# Engineering a nanobody against a cobalamin biosynthesis protein

The target was a cobalamin biosynthesis protein from Nostocales.

Target sequence: MVIKKLWVGIGCQKGISQQLINLVIKKVFQENQLIYHEIAGIATIDKKASEIGLLEFCNLEKLPLKTFSAELLNNVFVPNPNNTITKLVGTSSVAEASAILAASEITSKEIMLLVPKQIFRLPEAPATITVAVAKSENLIF

Starting nanobody, numbered sequentially along the chain: QVQLVESGGGLVQPGRSLRLSCAASGYNIRYLGMAWYRQAPGKQRELVASIGADGSAKYADSVKGRFTISRDNGKNTVYLQMNSLKPEDTAVYYCNVRGGKYWGQGTQVTVSS

Structure prediction before any mutation:
């Protein structure tokens, strides 16, 4: 049984391609020894709900896209990777805040920020994509 | 589905105390700022107290020194300890995440002799 427990938070500039999103996520997973099949879904800010490259990626990979309002994201406290401190990041880290929110389950269990914000720049264009990965614990409902 | 269930309200005499509880589901409140609001008849809902995930608390001037907001992340629950209650505290009390759109039924607090 494959457990889907990783939420990938994405912050991106307008016009980011599906191919770049795919490349960056696979690079992040490779570098952090994460298992691609454990991705539960993609998270971002609600204004990116119509970003074509992101929609194409989610459709091709058969992953749900969860979006959150800027107002809600501004109230998310993000833990450091070893869960010793949490900080309010606001919309300055959509990737981290949205990953934490999406990884939040119907439970009080702690969420792990496995990969804090990673920033990637397109080689051919002045565009950036940010990626963060959060893990939900196994939960008993 | 986000769900917020407030409880602990009732009818009490002025000067008495009540403790409200807010059980949340659908959100892991450990990572969210939470707040209590109240709405008296004919008035808009107003912020009463808020608490960050770091434990930092803020209060409306009308309740400072009398009310204490707290959280129990293990129970996914937020509390409002209300001491020295006054008739003007009479309202339906609601909890919510900061920035949340979904509201529970609230819990009625009535302070009267």
């Amino acid at each position: 049984m494959v457990i889907k427990k990783l939420w990938v938070g994405i912050g991106c500039q307008k016009g980011i391609s599906q191919q770049l999103i795919n490349l960056v996520i696979k690079k992040v997973f490779q570098e952090n020894q994460l298992i691609y099949h454990e991705i539960a879904g993609i998270a971002t800010i609600d204004k990116k709900a119509s970003e074509i490259g992101l929609l194409e990626f989610c459709n091709l990979e058969k992953l749900p896209l969860k979006t959150f309002s800027a107002e809600l994201l501004n109230n998310v406290f993000v833990p450091n990777p070893n869960n010793t401190i949490t900080k309010l990041v606001g919309t300055s880290s959509v990737a981290e805040a949205s990953a934490i929110l999406a990884a939040s389950e119907i439970t009080s269990k702690e969420i792990m920020l496995l990969v804090p914000k990673q920033i990637f720049r397109l080689p051919e264009a002045p565009a950036t994509i940010t990626v963060a990965v959060a893990k939900s614990e196994n939960l008993i409902f | 589905q986000v769900q917020l269930v407030e409880s602990g309200g009732g009818l009490v005499q002025p000067g008495r105390s009540l403790r409200l509880s807010c059980a949340a589901s659908g959100y892991n409140i450990r990572y969210l700022g939470m707040a209590w609001y109240r709405q008296a008849p004919g008035k808009q809902r107003e912020l009463v107290a808020s608490i960050g995930a770091d434990g930092s608390a803020k209060y409306a001037d009308s309740v400072k020194g009398r009310f204490t907001i707290s959280r129990d992340n293990g129970k996914n629950t937020v509390y409002l300890q209300m001491n020295s209650l006054k008739p003007e505290d009479t309202a339906v009390y609601y909890c919510n995440v900061r920035g949340g759109k979904y509201w529970g039924q609230g819990t009625q607090v009535t302070v009267s002799s």

Every structure and binding outcome described here came from computation rather than experiment.

## Round 1: G33P/G100T

G33P/G100T replaced two binder glycines. G33, in CDR1, shared a backbone hydrogen bond with target N75, while G100, in CDR3, had no consistent partner.

This variant was expected to bind far more weakly than the starting design, which remained the reference, meaning the best design so far. It could not be placed reliably on the target. Both substitutions restrict backbone freedom, which the starting loops may have accommodated poorly, but their effects could not be separated.

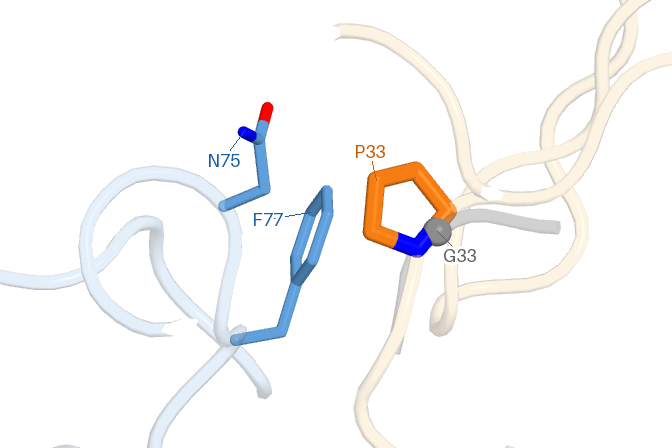
G33P beside target N75 and F77, with the old side chain gray, the new one orange and target residues blue. These views use one predicted model apiece and draw its polar contacts as dashes; the discussion ignores those that don't recur across predictions.

## Round 2: D54Q

D54Q put a longer, neutral side chain in CDR2, where the aspartate had rested against target F77.

Per the model, D54Q probably lowered affinity. The glutamine only grazed target F77 and T86, and binder N28 lost its hydrogen bond to the target K109 backbone. Some new packing appeared elsewhere, but the shorter aspartate apparently fitted better beside the ring.

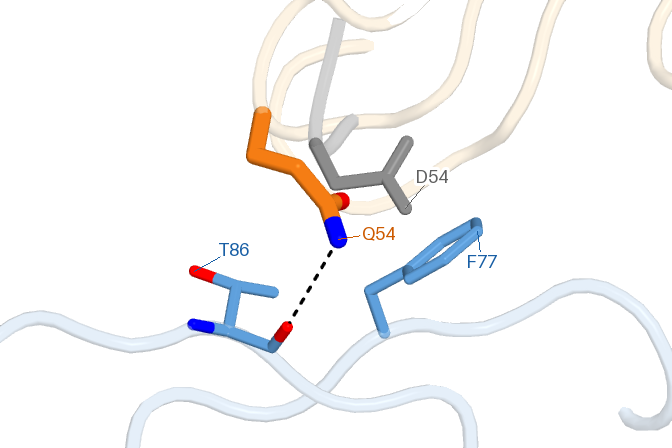
D54Q with target F77 and T86.

## Round 3: Y102G

Y102G removed an aromatic side chain from CDR3 that had made no lasting contact with the target.

The predicted effect was reduced target engagement relative to the reference. Glycine made no lasting contact either, and binder Y27 and N28 even gained interactions, so the contacts did not explain the decline. The tyrosine may have helped hold the loop in shape.

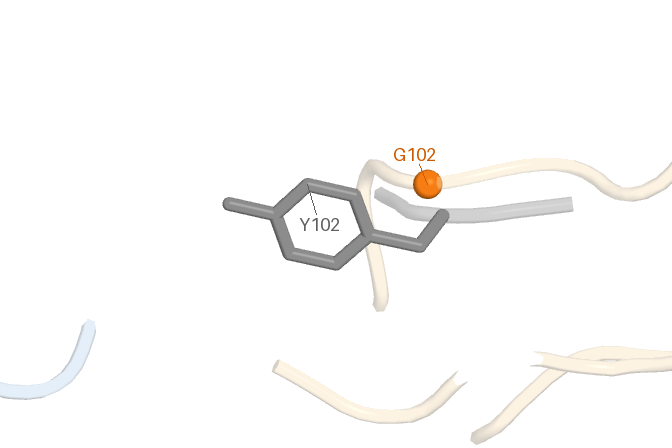
Y102G, with no target residue near enough to be drawn.

## Round 4: D54Y/G99Y

D54Y/G99Y introduced two tyrosines. Binder D54 had leaned on target F77, and G99, in CDR3, had skimmed target E71, L72 and N75.

In the model, the pair seemed to diminish affinity sharply, and no credible binding arrangement emerged. A ring at binder position 99 may have crowded the target helix carrying those three residues, although D54Y could also have contributed.

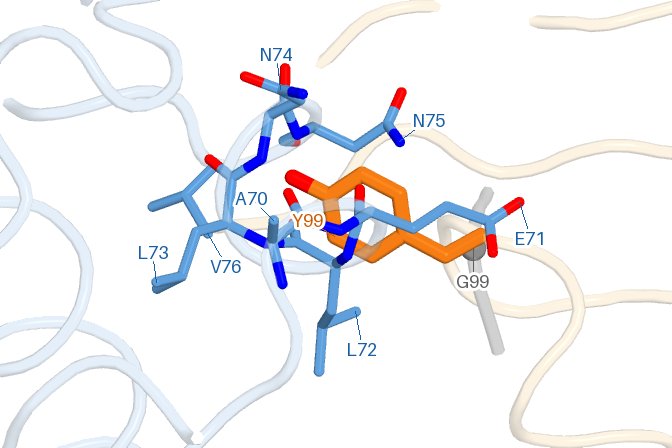
G99Y, laid onto the reference pose, with target residues A70 through V76.

## Round 5: N28Q/A53R/R98S/G99H

N28Q/A53R/R98S/G99H altered all three CDRs. Binder N28 had contacted target S104 and S108 and hydrogen-bonded to the target K109 backbone, while A53 had lain against target F77. Binder R98 had made a backbone hydrogen bond to target N75, and G99 had brushed the same helix.

Following these substitutions, the target was predicted to be bound far less well than by the reference. The complex was too uncertain to interpret. Added bulk at binder positions 53 and 99 was one possible cause.

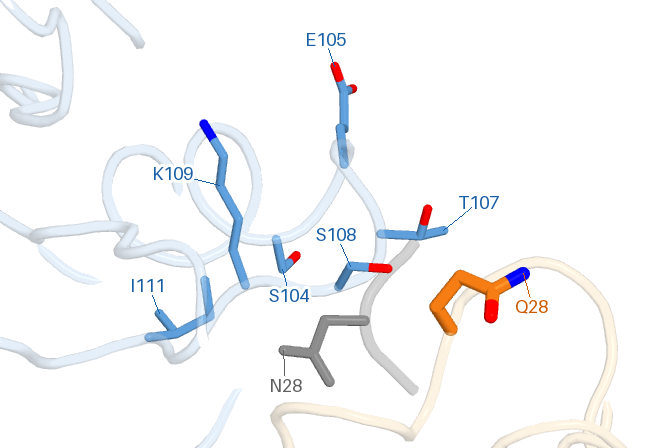
N28Q with nearby target residues, including S104, S108 and K109.

## Round 6: A53P/K101S

A53P/K101S exchanged the CDR2 alanine beside target F77 for proline and shortened a CDR3 lysine that had no stable partner.

Binding of this variant was expected to be much weaker than that of the reference. No dependable pose was found, so contacts could not show why the pair was unfavorable in this background.

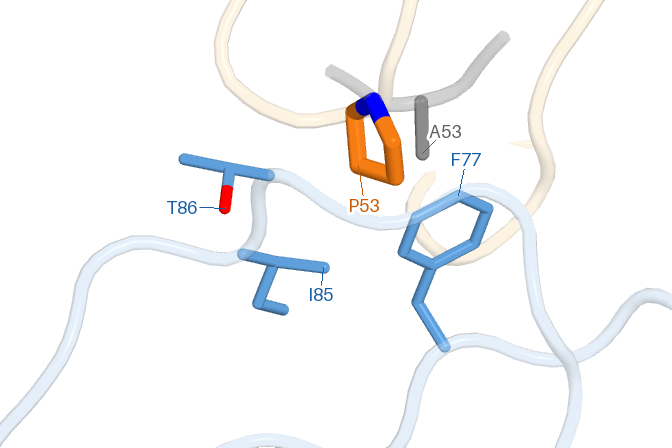
A53P with target F77, I85 and T86.

## Round 7: G52N/K101S

G52N/K101S combined the same lysine substitution with an amide side chain in CDR2, where G52 had lightly touched target F77.

According to the model, the pair probably lowered affinity. The nanobody's placement was again uncertain. K101S was common to this round and the previous one, but had not been isolated and could not be assigned the blame.

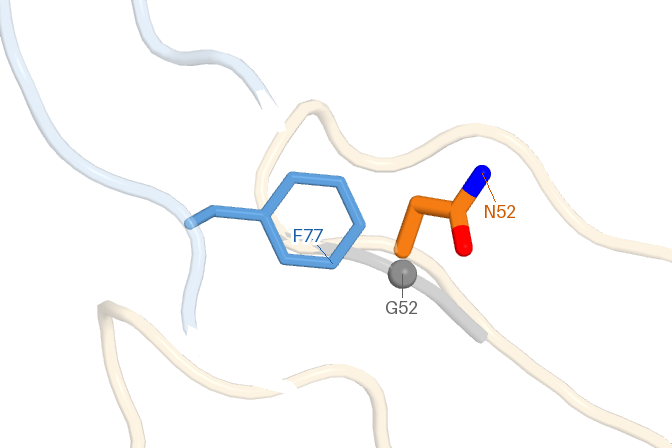
G52N beside target F77.

## Round 8: Y27N/A53I

Y27N/A53I shrank a CDR1 residue that had grazed target L72 and enlarged the CDR2 alanine against target F77.

The computed effect was a large reduction in target engagement, with no well-defined complex. Loss of the aromatic ring, crowding by the branched isoleucine, or both might have been responsible.

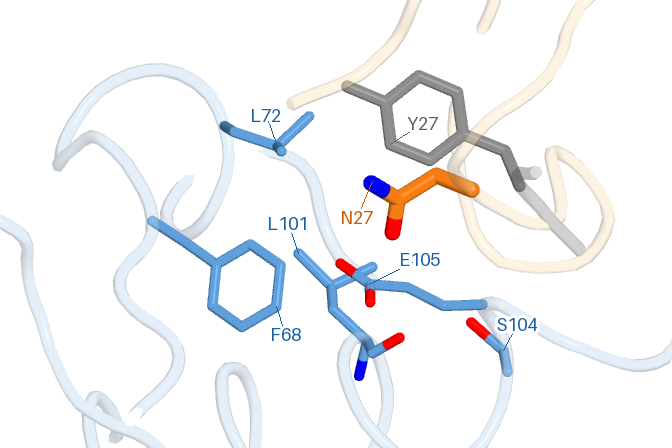
Y27N with target F68, L72, L101, S104 and E105.

## Round 9: N28S/R98K

N28S/R98K made two conservative substitutions. Binder N28 had reached target S104, S108 and the K109 backbone, and binder R98 had both packed against and hydrogen-bonded to target N75.

With these substitutions, the target was expected to be bound less well than by the reference. Binder S28 formed a backbone hydrogen bond with target S104 but lacked the contacts with target S108 and K109. Binder K98 kept the hydrogen bond without the packing, and binder R30 and Y31 lost their packing against target E110. Several small losses probably added up.

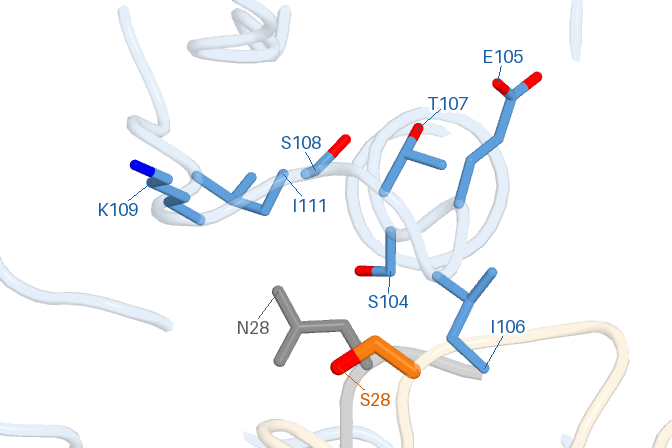
N28S with target residues S104 through K109 and I111.

## Round 10: G33F/A53R/D54Y/G99A

G33F/A53R/D54Y/G99A enlarged four binder residues. G33 had hydrogen-bonded to the target N75 backbone, A53 and D54 had both met target F77, and G99 had skimmed the helix around target L72.

For this variant, far weaker binding was expected, and the model settled on no reliable arrangement. So much added volume may have prevented the loops from approaching the target closely.

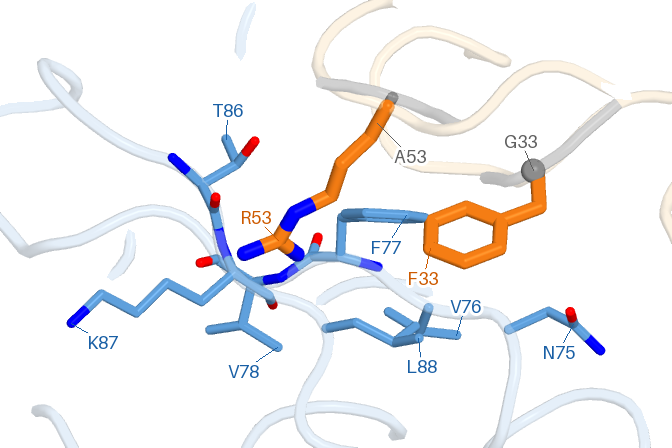
G33F and A53R, laid onto the reference pose, with target N75 through V78 and T86 through L88.

## Round 11: Y27F

Y27F removed only the hydroxyl from the CDR1 tyrosine that had made glancing contact with target L72.

The model indicated that Y27F probably lowered affinity, and it gave no trustworthy pose. The faint original contact did not account for this. The hydroxyl may have supported the loop's conformation or suited a partly exposed site.

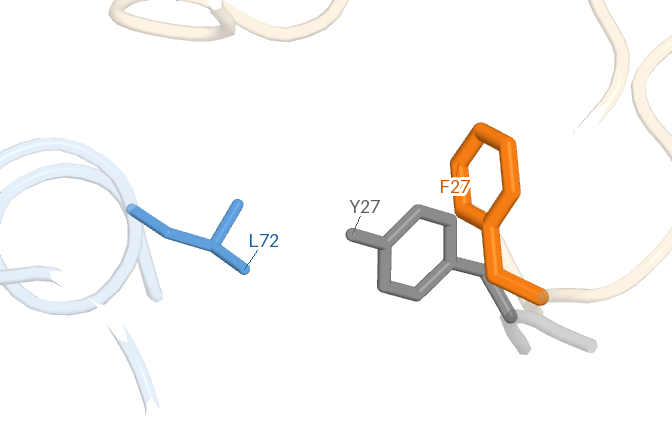
Y27F beside target L72.

## Round 12: Y27P/L32D

Y27P/L32D changed two CDR1 residues. Y27 had just reached target L72, whereas L32 had nestled against target V76 and L101.

Predicted target engagement fell far below that of the reference, still the starting design. No convincing complex was obtained. Burying a carboxylate against valine and leucine is costly, which offered a likely reason, though the proline might also have distorted the loop.

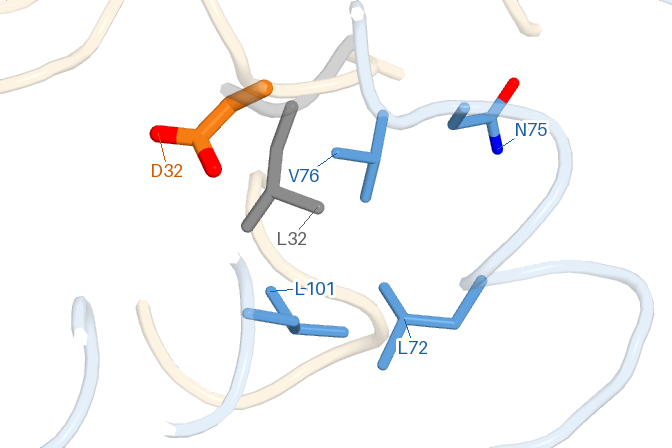
L32D with target L72, N75, V76 and L101.

## Round 13: G26S/G52N/A53P/G100T

G26S/G52N/A53P/G100T replaced four small binder residues. G26 in CDR1 and G100 in CDR3 had lacked steady partners, while G52 had grazed target F77 and A53 had rested on it.

In the model, the combination seemed to enhance affinity, and it became the reference. Binder N52 and P53 both packed against target F77, with P53 also reaching target L88. Binder T100 met target E71 and N75, and S26 brushed target I106. Elsewhere, binder V2 and L32 gained contact with target L72, and binder Y27 with target F68.

Broader packing apparently outweighed the loss of the hydrogen bonds from binder G33 and R98 to target N75. No single substitution could take the credit. Three had appeared in unfavorable pairs earlier, suggesting that their value depended on the accompanying residues.

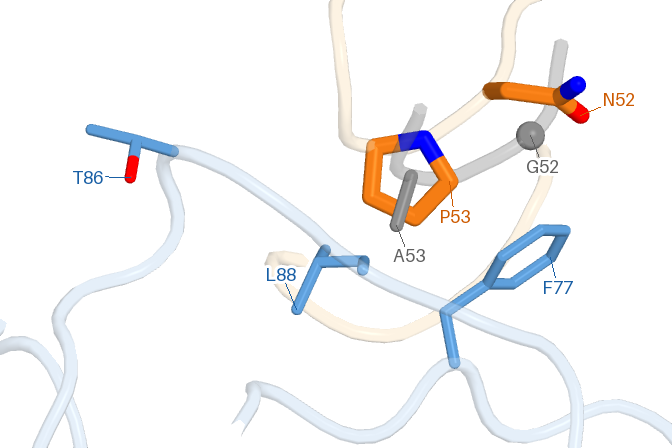
A53P and G52N with target F77, T86 and L88.

## Round 14: R98K/K101S

R98K/K101S changed two basic CDR3 residues. In the new reference, R98 only grazed target N75, while K101 lay against target E71 and made a backbone hydrogen bond to it.

Following R98K/K101S, the target was predicted to be bound better than by the reference, and both substitutions were carried forward. Binder K98 remained peripheral. Binder S101 kept the backbone bond and added a second hydrogen bond to target E71, against which binder Y102 now packed. A short hydroxyl side chain plausibly suited this glutamate, although a contribution from R98K could not be excluded.

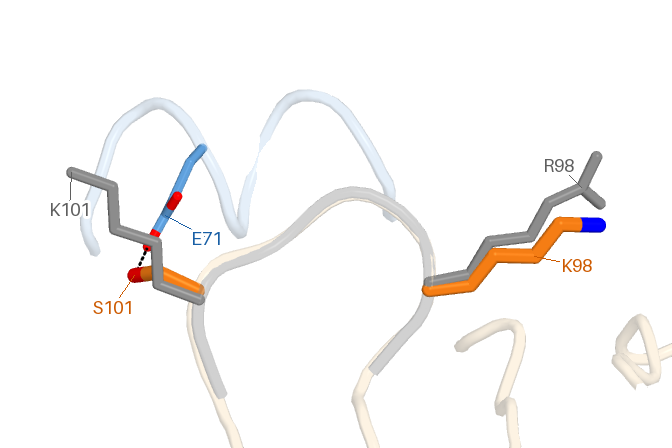
K101S and R98K with target E71.

## Round 15: G33P

G33P was next made alone. Binder G33, no longer hydrogen-bonded to target N75, had only slight contact with target F77.

The G33P variant was expected to bind more strongly than the reference, and replaced it. The proline ring packed against target N75 and F77, probably filling space that glycine left empty. The contrast with round 1 may have arisen because there was now no backbone hydrogen bond to disturb.

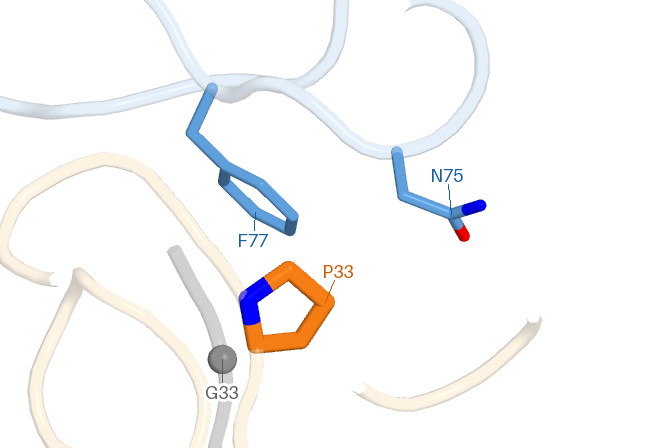
G33P with target N75 and F77.

## Round 16: S26G

S26G restored the original CDR1 glycine in place of a serine that now lightly touched target E105.

Per the model, S26G probably did not alter affinity, and the reference kept its serine. Glycine made the same marginal contact, suggesting that this side chain contributed little.

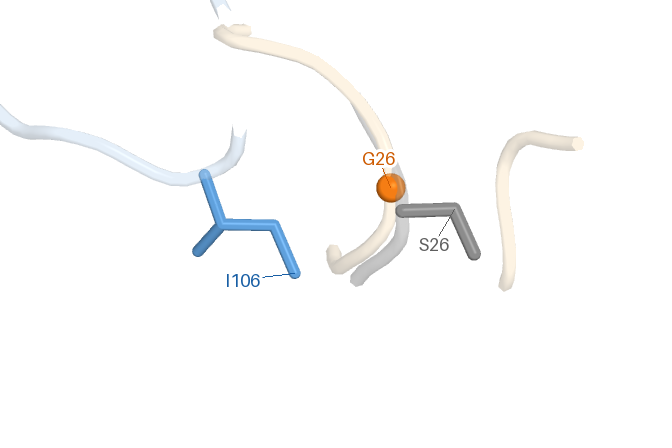
S26G near target I106.

## Round 17: P53W

P53W placed a large aromatic side chain in CDR2, where proline had bridged target F77 and L88.

The modelled effect was greatly reduced target engagement relative to the reference. Tryptophan retained contact with target F77 but not L88, and binder Y31 lost its packing against target L88 and S104. The bulky indole, or the loss of proline's rigidity, probably disturbed the fit of neighboring CDR1 as well.

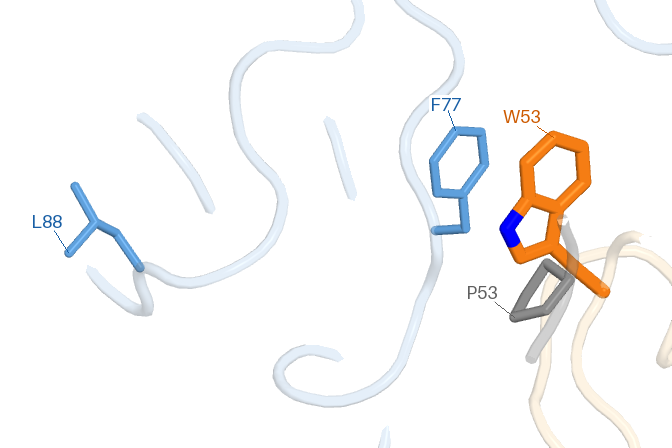
P53W with target F77 and L88.

## Round 18: N28S/Y102G

N28S/Y102G trimmed two binder side chains. N28 had touched target S104 and hydrogen-bonded to the target T107 backbone. Y102 by now hydrogen-bonded to target S69 and lay against target E71 and L72.

In the prediction, the pair seemed to diminish affinity. Binder S28 bonded to the target S104 backbone instead, and G102 made no lasting contact. Binder Y27 also lost target L72, while binder Y31 and P53 lost target L88. Removing the tyrosine's contacts was a plausible cause, but both substitutions had featured in earlier declines.

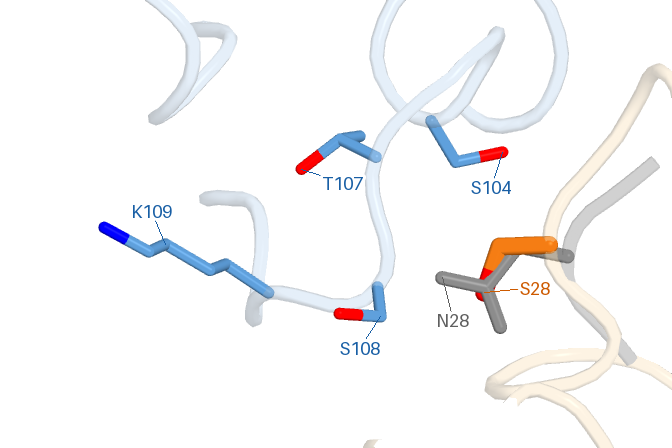
N28S with target S104, T107, S108 and K109.

## The final design and what the predictions favored

The best design was that of round 15, carrying G26S/G33P/G52N/A53P/R98K/G100T/K101S. Its interface was modelled with confidence, and it was predicted to bind far better than the starting nanobody.

Final sequence: QVQLVESGGGLVQPGRSLRLSCAASSYNIRYLPMAWYRQAPGKQRELVASINPDGSAKYADSVKGRFTISRDNGKNTVYLQMNSLKPEDTAVYYCNVKGTSYWGQGTQVTVSS

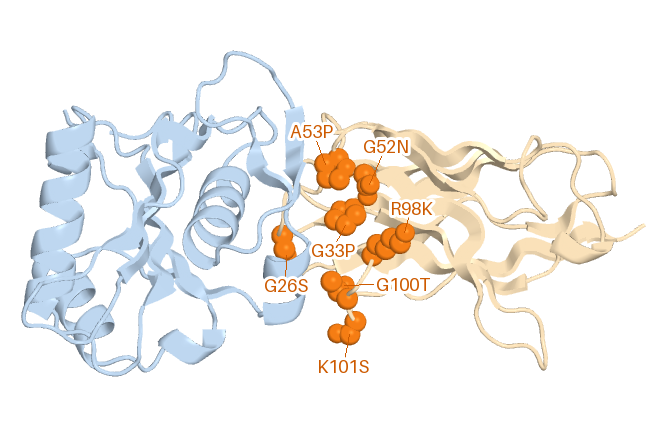
The whole final complex, with the target pale blue, the binder pale orange and side chains that differ from the start as orange spheres.

The predictions favored a hydrophobic center built on CDR1. Binder Y31, never substituted, contacted target P79, L88, I100, S104 and I111 and hydrogen-bonded to the backbones of target F77 and I111. Binder L32 covered target L72, V76 and L101. Around the target F77 ring, the preferred set was compact: binder P33, N52 and P53.

At the edges, the predictions favored side chains capable of polar contacts. Binder N28 bonded to the target backbone, and binder R30 formed a salt bridge with target E110. Binder T100, S101 and Y102, all bearing hydroxyls, gathered around target E71. Tyrosine was preferred at binder position 27, where it met target F68, L72 and E105.

The predictions argued against tryptophan at binder position 53, glutamine at 54, phenylalanine at 27 and glycine at 102. A charge at 32 and anything larger than glycine at 99 also looked unfavorable, though these were tested only in combinations. Overall, the model favored modest additions of packing and hydrogen bonding over large side chains, with each substitution judged alongside the rest of the binder.